Fitting a minibinder to an MmcQ/YjbR family protein

A surface that mixes greasy side chains with charges and exposed backbone poses a chemical problem: a binder has to cover the nonpolar parts without stranding polar groups away from water. The site on this MmcQ/YjbR family DNA-binding protein from Vagococcus was such a surface, built mostly of strands and loops. All structures here were modeled, and every binding effect is a prediction drawn from them.

Target sequence: MQVLINYGQSLPYAKVYHREDWDVYYFDIFGKMFGLLSPLASQDTTLSLKNTPEQNEEWRELYPDDIIPGFHLNKKHWNTIAIANETITEELLCQLIKISYSLVCQNLKKEQKQLIAKVTEDE

Starting binder, 63 residues: QNLNEAEFREFAKSFLIGVVSSKQDGIEVDEEEGIDAIRKAGEAVSSKLVDSRIKQLREILNQ

Predicted starting complex, target first:
């Protein structure tokens, strides 16, 4: 869990914080949700992320026991991933976090996108 | 439904997460329908708890 939280926080202007009202780690970019991570290390631990509908369907075909359409989310654009069994590696989960962040960033205001682009250019 | 406090908190969490994702994806969310759904689910819990979740709905929709 900590590797995923640390990775999400490493993304430009991203914040990852615990929401006590929902009891989740909330992945936030300029007030928009790009991920939800349940905080309990149990067999019910999940990570919910945004992807394109096509990619979400492909991931569910590869991991039909571990990846389902987003629970209470837009089922075309969100998947929910069971992570407690560690079938899906942390490396792959971080790649999916990055994709979710990037897709959510496409809907940001122009000024916000420019702030992110400036940090990315300085890499 | 006669949800207890724990069941209501889970309902409201799931409902409000759905509202956040719908708003972000450009799907229109009817505020009055959302308020009614939360009130109906919370008929057996404190009005303070129900009102706090309605406030969250309004905050999400005013972003």
């Amino acid at each position: 869990m900590q590797v995923l939280i640390n990775y999400g926080q490493s993304l430009p202007y991203a914040k990852v914080y615990h929401r006590e009202d929902w009891d989740v780690y909330y992945f936030d970019i300029f007030g928009k949700m790009f991920g939800l991570l349940s905080p309990l290390a149990s067999q019910d631990t999940t990570l919910s992320l945004k992807n394109t509908p096509e990619q979400n369907e492909e991931w569910r075909e590869l991991y039909p026991d571990d990846i389902i359409p987003g629970f209470h989310l837009n089922k075309k654009h969100w998947n929910t991933i069971a992570i407690a069994n560690e079938t899906i590696t942390e490396e792959l989960l971080c790649q999916l976090i990055k994709i979710s962040y990037s897709l959510v960033c496409q809907n940001l205001k122009k000024e916000q996108k420019q702030l992110i682009a400036k940090v990315t250019e300085d890499e | 439904q006669n949800l207890n406090e724990a069941e209501f908190r889970e309902f409201a969490k799931s409902f409000l997460i759905g509202v956040v994702s719908s708003k972000q994806d450009g799907i229109e969310v009817d505020e009055e329908e959302g308020i009614d759904a939360i009130r109906k689910a919370g008929e057996a819990v404190s009005s303070k708890l129900v009102d706090s979740r309605i406030k969250q709905l309004r905050e999400i929709l005013n972003q």

The binder met the target mainly through its first helix. Each variant was made from the baseline, the best design up to that point, and compared with it.

The first variant, p.Ser22His/p.Glu33Ala, changed two binder residues with no steady target contact. It was superior by the score and became the baseline. The new His22 rested against target Asn74, Ala33 made no lasting contact, and binder Asp25 gained packing on target His77 and a hydrogen bond to Trp78. Better engagement of this region may have helped, though neither mutation was tested alone.

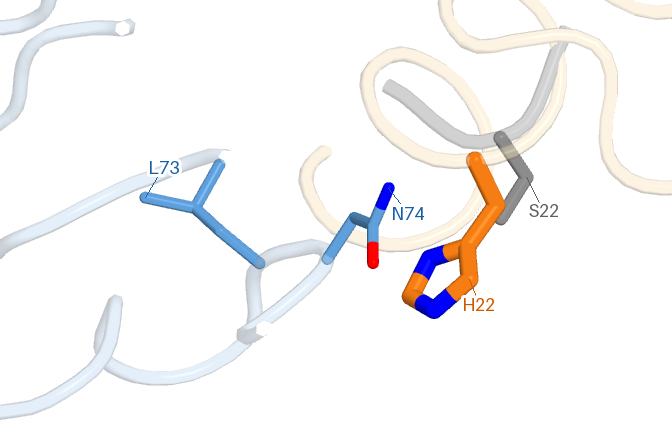
The p.Ser22His mutation near target Leu73 and Asn74, with the old side chain gray, the new one orange and target residues blue. Here and below, any dashes link polar atoms that lie close in one sampled model; the text counts only contacts that most of the models share.

Next came p.Lys13Val/p.Ser14Asp/p.Asp25Tyr/p.Ile27Phe. Binder Lys13 had packed on target Trp22 and hydrogen-bonded to its backbone, Ser14 had bonded to His72, and Ile27 had grazed Asn74. Asp25 had formed a salt bridge with target Lys50 and hydrogen bonds with Asn74 and Trp78. The variant was predicted to bind far more weakly, and no reliable pose emerged. Disturbing several polar anchors at once was a likely cause.

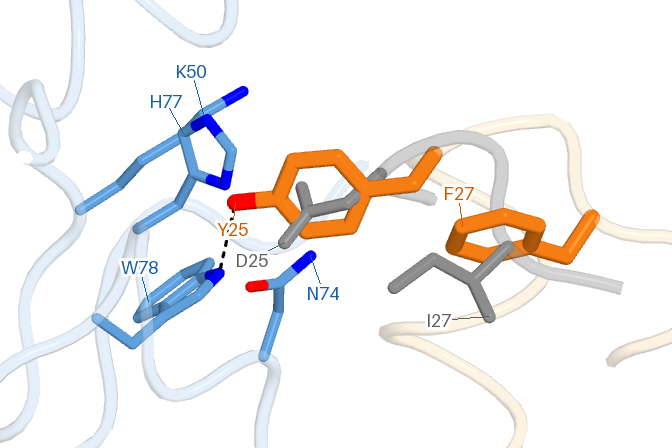
The p.Asp25Tyr/p.Ile27Phe mutations beside target Lys50, Asn74, His77 and Trp78.

In p.Gln24Met, the outgoing glutamine had lain against target Lys32 and Met33 and hydrogen-bonded to the Met33 backbone. The result was inferior by the score. Methionine touched target Met33, Trp78 and Val104 but lost the backbone bond, while binder Asp25 switched a hydrogen bond from Trp78 to His77. Extra nonpolar contact apparently could not replace a neutral amide.

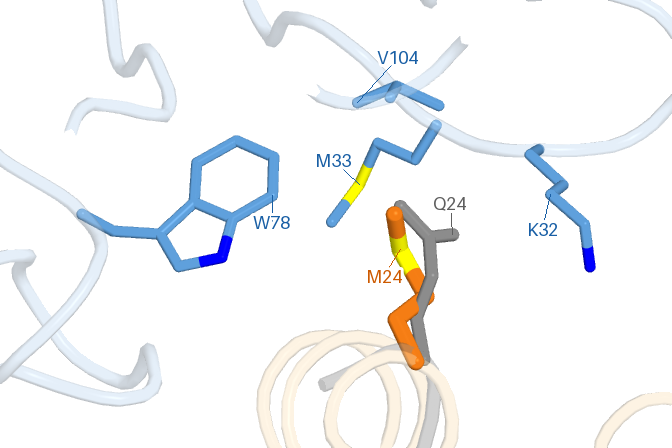
The p.Gln24Met mutation among target Lys32, Met33, Trp78 and Val104.

The mutation p.Ile17Leu moved a side-chain branch in a residue that had packed on target Trp22, Leu36 and Leu73. Tighter binding was predicted, and leucine was carried forward. It kept Trp22 and Leu36 but lost Leu73, so the contacts did not explain the gain. Leucine's greater preference for helices may have contributed.

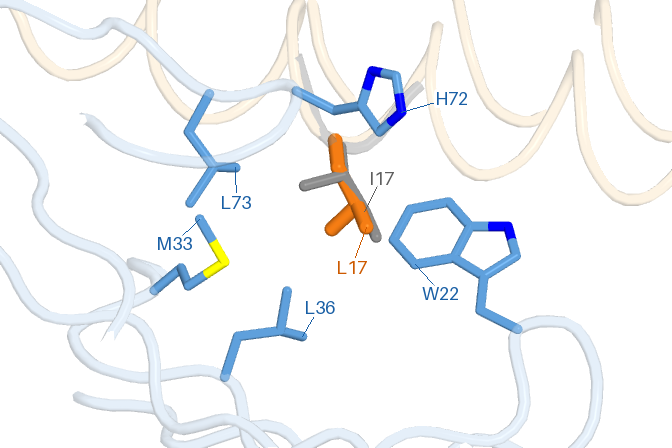
The p.Ile17Leu mutation near target Trp22, Leu36 and Leu73.

With p.Leu17Ile/p.Ser21Asp, that leucine on target Trp22 and Leu36 reverted, alongside a change to a serine that had nestled against Leu73 and Trp78 and bonded to the Asn74 backbone. By the score, the pair was inferior. Ile17 regained target Leu73, and Asp21 added a hydrogen bond to Trp78. However, binder Gly18 lost its backbone bond to target His72, and binder His22 and Asp25 lost their packing and hydrogen bond, respectively, with Asn74. Aspartate may have displaced the loop, but the reversion alone could have explained the decline.

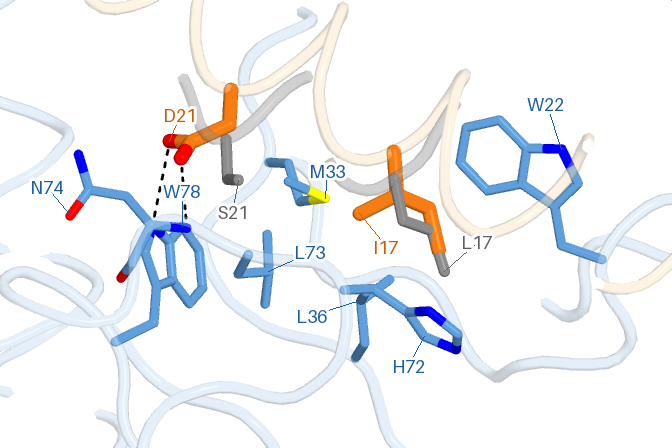
The p.Leu17Ile/p.Ser21Asp mutations with target Trp22, His72, Leu73, Asn74 and Trp78.

The variant p.His22Phe/p.Asp25Tyr replaced the histidine on target Asn74 and the aspartate paired with Lys50. Predicted binding was much weaker, with no trustworthy placement of the binder. Both variants carrying Tyr25 had now lost their pose, suggesting that the compact carboxylate mattered, although both had other mutations too.

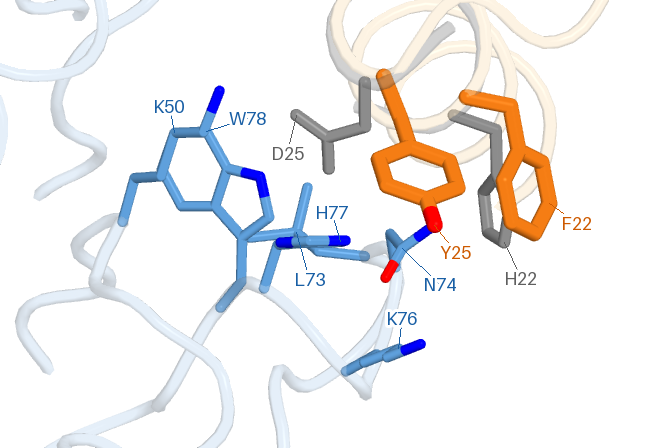
The p.His22Phe/p.Asp25Tyr mutations near target Lys50, Asn74, His77 and Trp78.

The p.Lys13Arg mutation kept the charge of the lysine that had lain along target Trp22 and bonded to its backbone. It was about level by the score, and the baseline stayed. Arginine retained the packing without the hydrogen bond, hinting that this bond was dispensable.

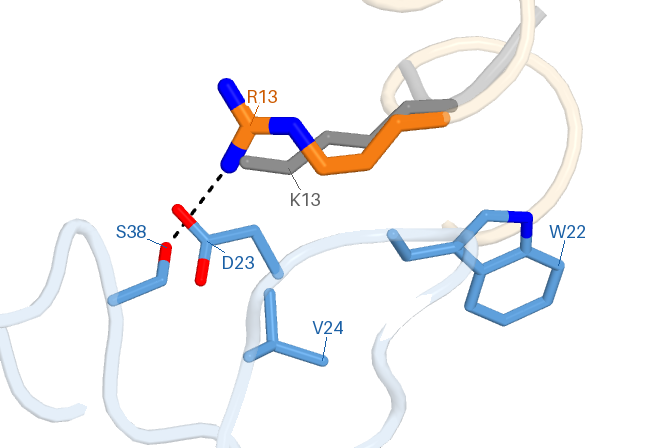
The p.Lys13Arg mutation beside target Trp22, Asp23 and Val24.

Then p.Gln24Glu put an acid in place of the amide that had contacted target Lys32 and the Met33 backbone. This variant was predicted to bind far more weakly. Glutamate showed the same contacts, leaving the drop unexplained by them. Partly burying a charge might have been costly, even with a lysine nearby.

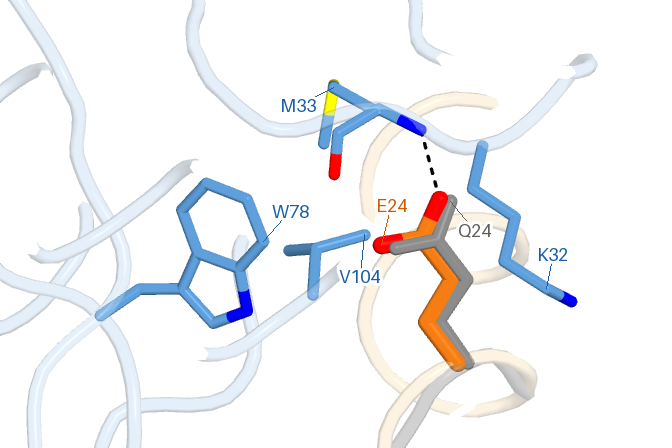
The p.Gln24Glu mutation next to target Lys32 and Met33.

In p.Lys13Leu/p.Leu16Ala/p.Leu17Phe/p.Gln63Leu, the first three binder residues had all leaned on target Trp22, with Leu17 also reaching Leu36, while Gln63 had no stable partner. The combination proved greatly inferior by the score and gave no dependable pose. Reshaping so much of the surface around the tryptophan may have spoiled the fit.

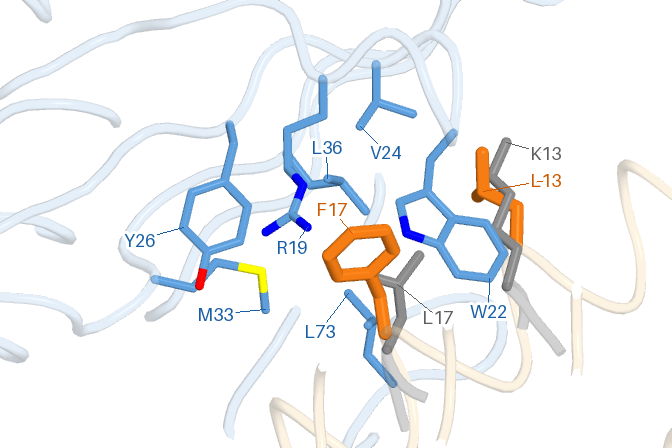
The p.Lys13Leu/p.Leu17Phe mutations near target Trp22, Leu36 and Leu73.

The variant p.Val19Ala/p.Val20Leu/p.Ile27Tyr/p.Asp51Glu altered Val20, which had packed on target Met33, and Ile27, which had brushed Asn74. Binder Val19 and Asp51 had no persistent contacts. The model predicted tighter binding, and all four mutations entered the baseline. Leu20 reached target Trp22 and Tyr26 as well as Met33, and binder Leu17 picked up Leu73. Tyr27 only skimmed target Asn74, Lys76 and His77, while Ala19 and Glu51 stayed clear. Fuller hydrophobic packing was a plausible reason, but no mutation was isolated.

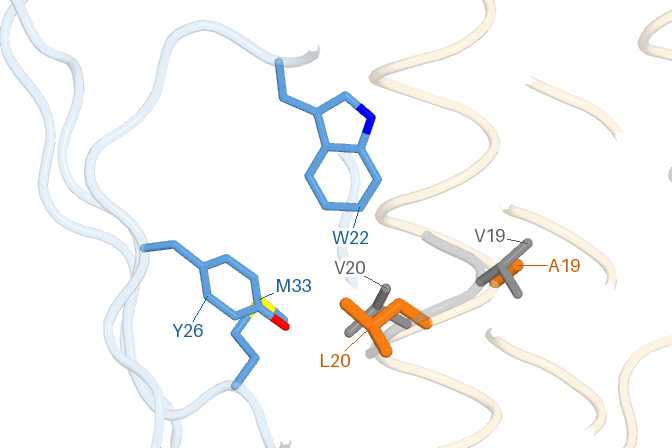
The p.Val19Ala/p.Val20Leu mutations with target Trp22, Tyr26 and Met33.

With p.Ser21Ile, a branched hydrocarbon replaced the serine that had touched target Leu73 and Trp78 and bonded to the Asn74 backbone. The score rated it far inferior. Isoleucine packed on target Met33, Asn74 and Trp78 without that bond. Binder Leu17 also lost target Leu73, Leu20 lost Trp22, and Gly18 lost its bond to His72. As with aspartate, a larger side chain seemed to unseat the helix.

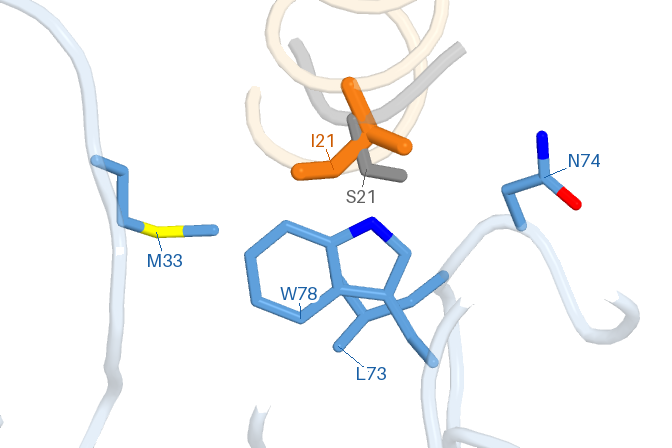
The p.Ser21Ile mutation among target Met33, Leu73, Asn74 and Trp78.

Four positions changed in p.Ser14Val/p.Leu17Lys/p.Ser21Ala/p.Arg53Ile. The serines had bonded to target His72 and the Asn74 backbone, Leu17 had covered Trp22, Leu36 and Leu73, and Arg53 had just reached Asp21. Much weaker binding was predicted, and the pose became uncertain. Removing the hydroxyls and putting a charge into a greasy patch could each have hurt.

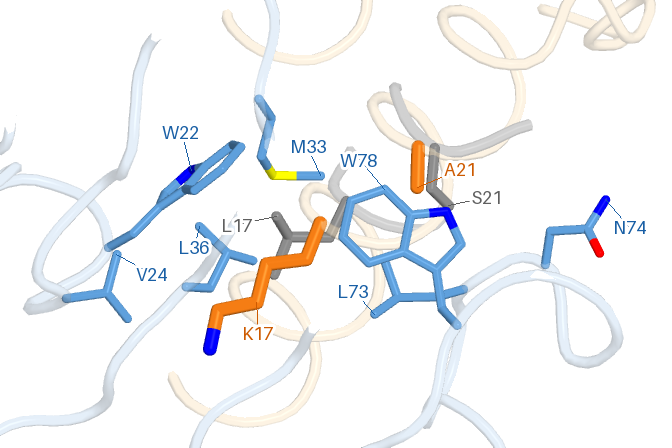
The p.Leu17Lys/p.Ser21Ala mutations near target Trp22, Leu36, Leu73 and Asn74.

The pair p.Ser14Lys/p.Leu20Met changed the serine bonded to target His72 and the leucine against Trp22, Tyr26 and Met33. It came out inferior by the score. Lys14 still touched target His72 but made no hydrogen bond, and Met20 kept leucine's partners. The missing bond was the visible suspect, though methionine's flexibility could also have carried a cost.

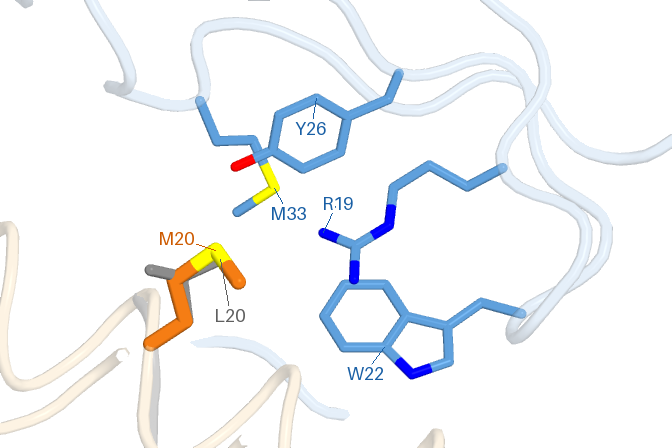
The p.Leu20Met mutation beside target Trp22, Tyr26 and Met33.

In p.Lys40Arg/p.Lys48Glu, the lysines sat in the binder's second and third helices without steady target contacts. Predicted binding was essentially unchanged, and neither mutation was kept. The replacements also stayed off the target, which probably explained why even a charge reversal mattered little.

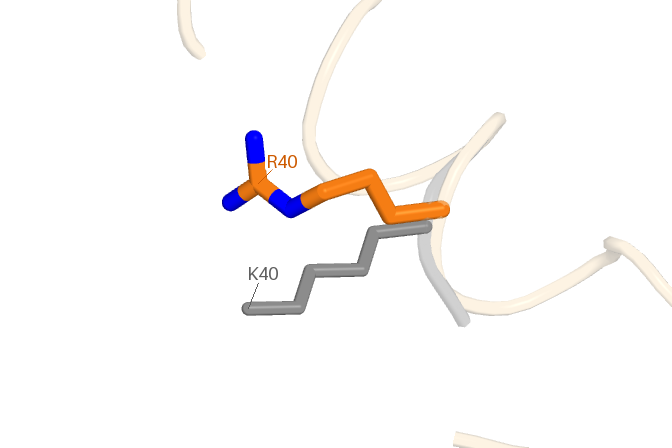
The p.Lys40Arg mutation, with no target residue close enough to draw.

On its own, p.Lys40Arg again replaced a lysine clear of the interface. It roughly tied the baseline by the score and was not adopted. Arginine found no partner either, as might be expected of a conservative swap there.

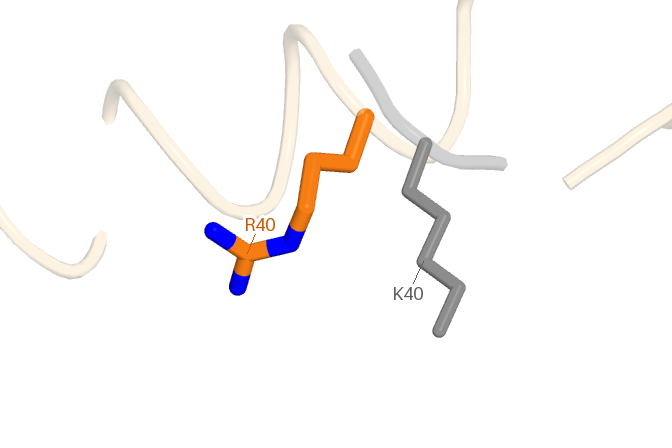
The p.Lys40Arg mutation, with no target residue in drawing range.

The variant p.Lys13Leu/p.Leu20Arg/p.His22Tyr/p.Tyr27Trp changed the lysine on target Trp22, the leucine on Trp22, Tyr26 and Met33, and two rings near Asn74. It was predicted to bind much more weakly. Leu13 kept only its packing on target Trp22, Tyr22 rested on Asn74, and Trp27 on Asn74 and Lys76. Arg20 kept target Met33 and bonded to the Gly31 backbone but left both aromatics. Binder Leu17 lost target Leu73, while Ile60 gained Trp22. A charge at position 20 may have disrupted the hydrophobic cluster, though the effects could not be separated.

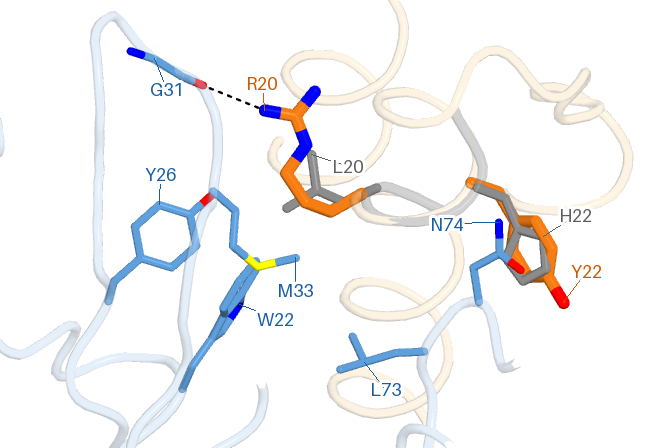
The p.Leu20Arg/p.His22Tyr mutations with target Trp22, Tyr26, Gly31, Met33 and Asn74.

The best design overall carried p.Ile17Leu/p.Val19Ala/p.Val20Leu/p.Ser22His/p.Ile27Tyr/p.Glu33Ala/p.Asp51Glu. It was far superior to the start by the score, and its interface was modeled with confidence.

Final sequence: QNLNEAEFREFAKSFLLGALSHKQDGYEVDEEAGIDAIRKAGEAVSSKLVESRIKQLREILNQ

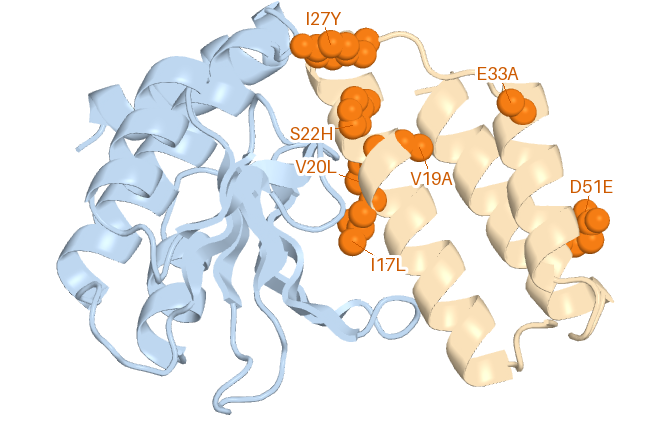
The final complex, with the target pale blue, the binder pale orange and side chains that differ from the start as orange spheres.

For this target, the predictions favored a helix with aliphatic side chains framed by well-placed polar groups. Binder Leu16, Leu17 and Leu20 together covered target Trp22, Tyr26, Met33, Leu36 and Leu73, and position 13 accepted lysine or arginine along Trp22. Binder Ser14, Gly18, Ser21 and His22 lay against the target's His72 to Asn74 loop. The favored polar anchors also included a neutral Gln24 at the target Met33 backbone and Asp25 facing Lys50, with binder Gln56 bonding to target Asp21.

The clearest things to avoid, by prediction, were bulk at binder position 21 and glutamate or methionine at 24. Evidence from combined mutations also argued, less firmly, against positive charges at 17 or 20, tyrosine at 25 and loss of the serine at 14.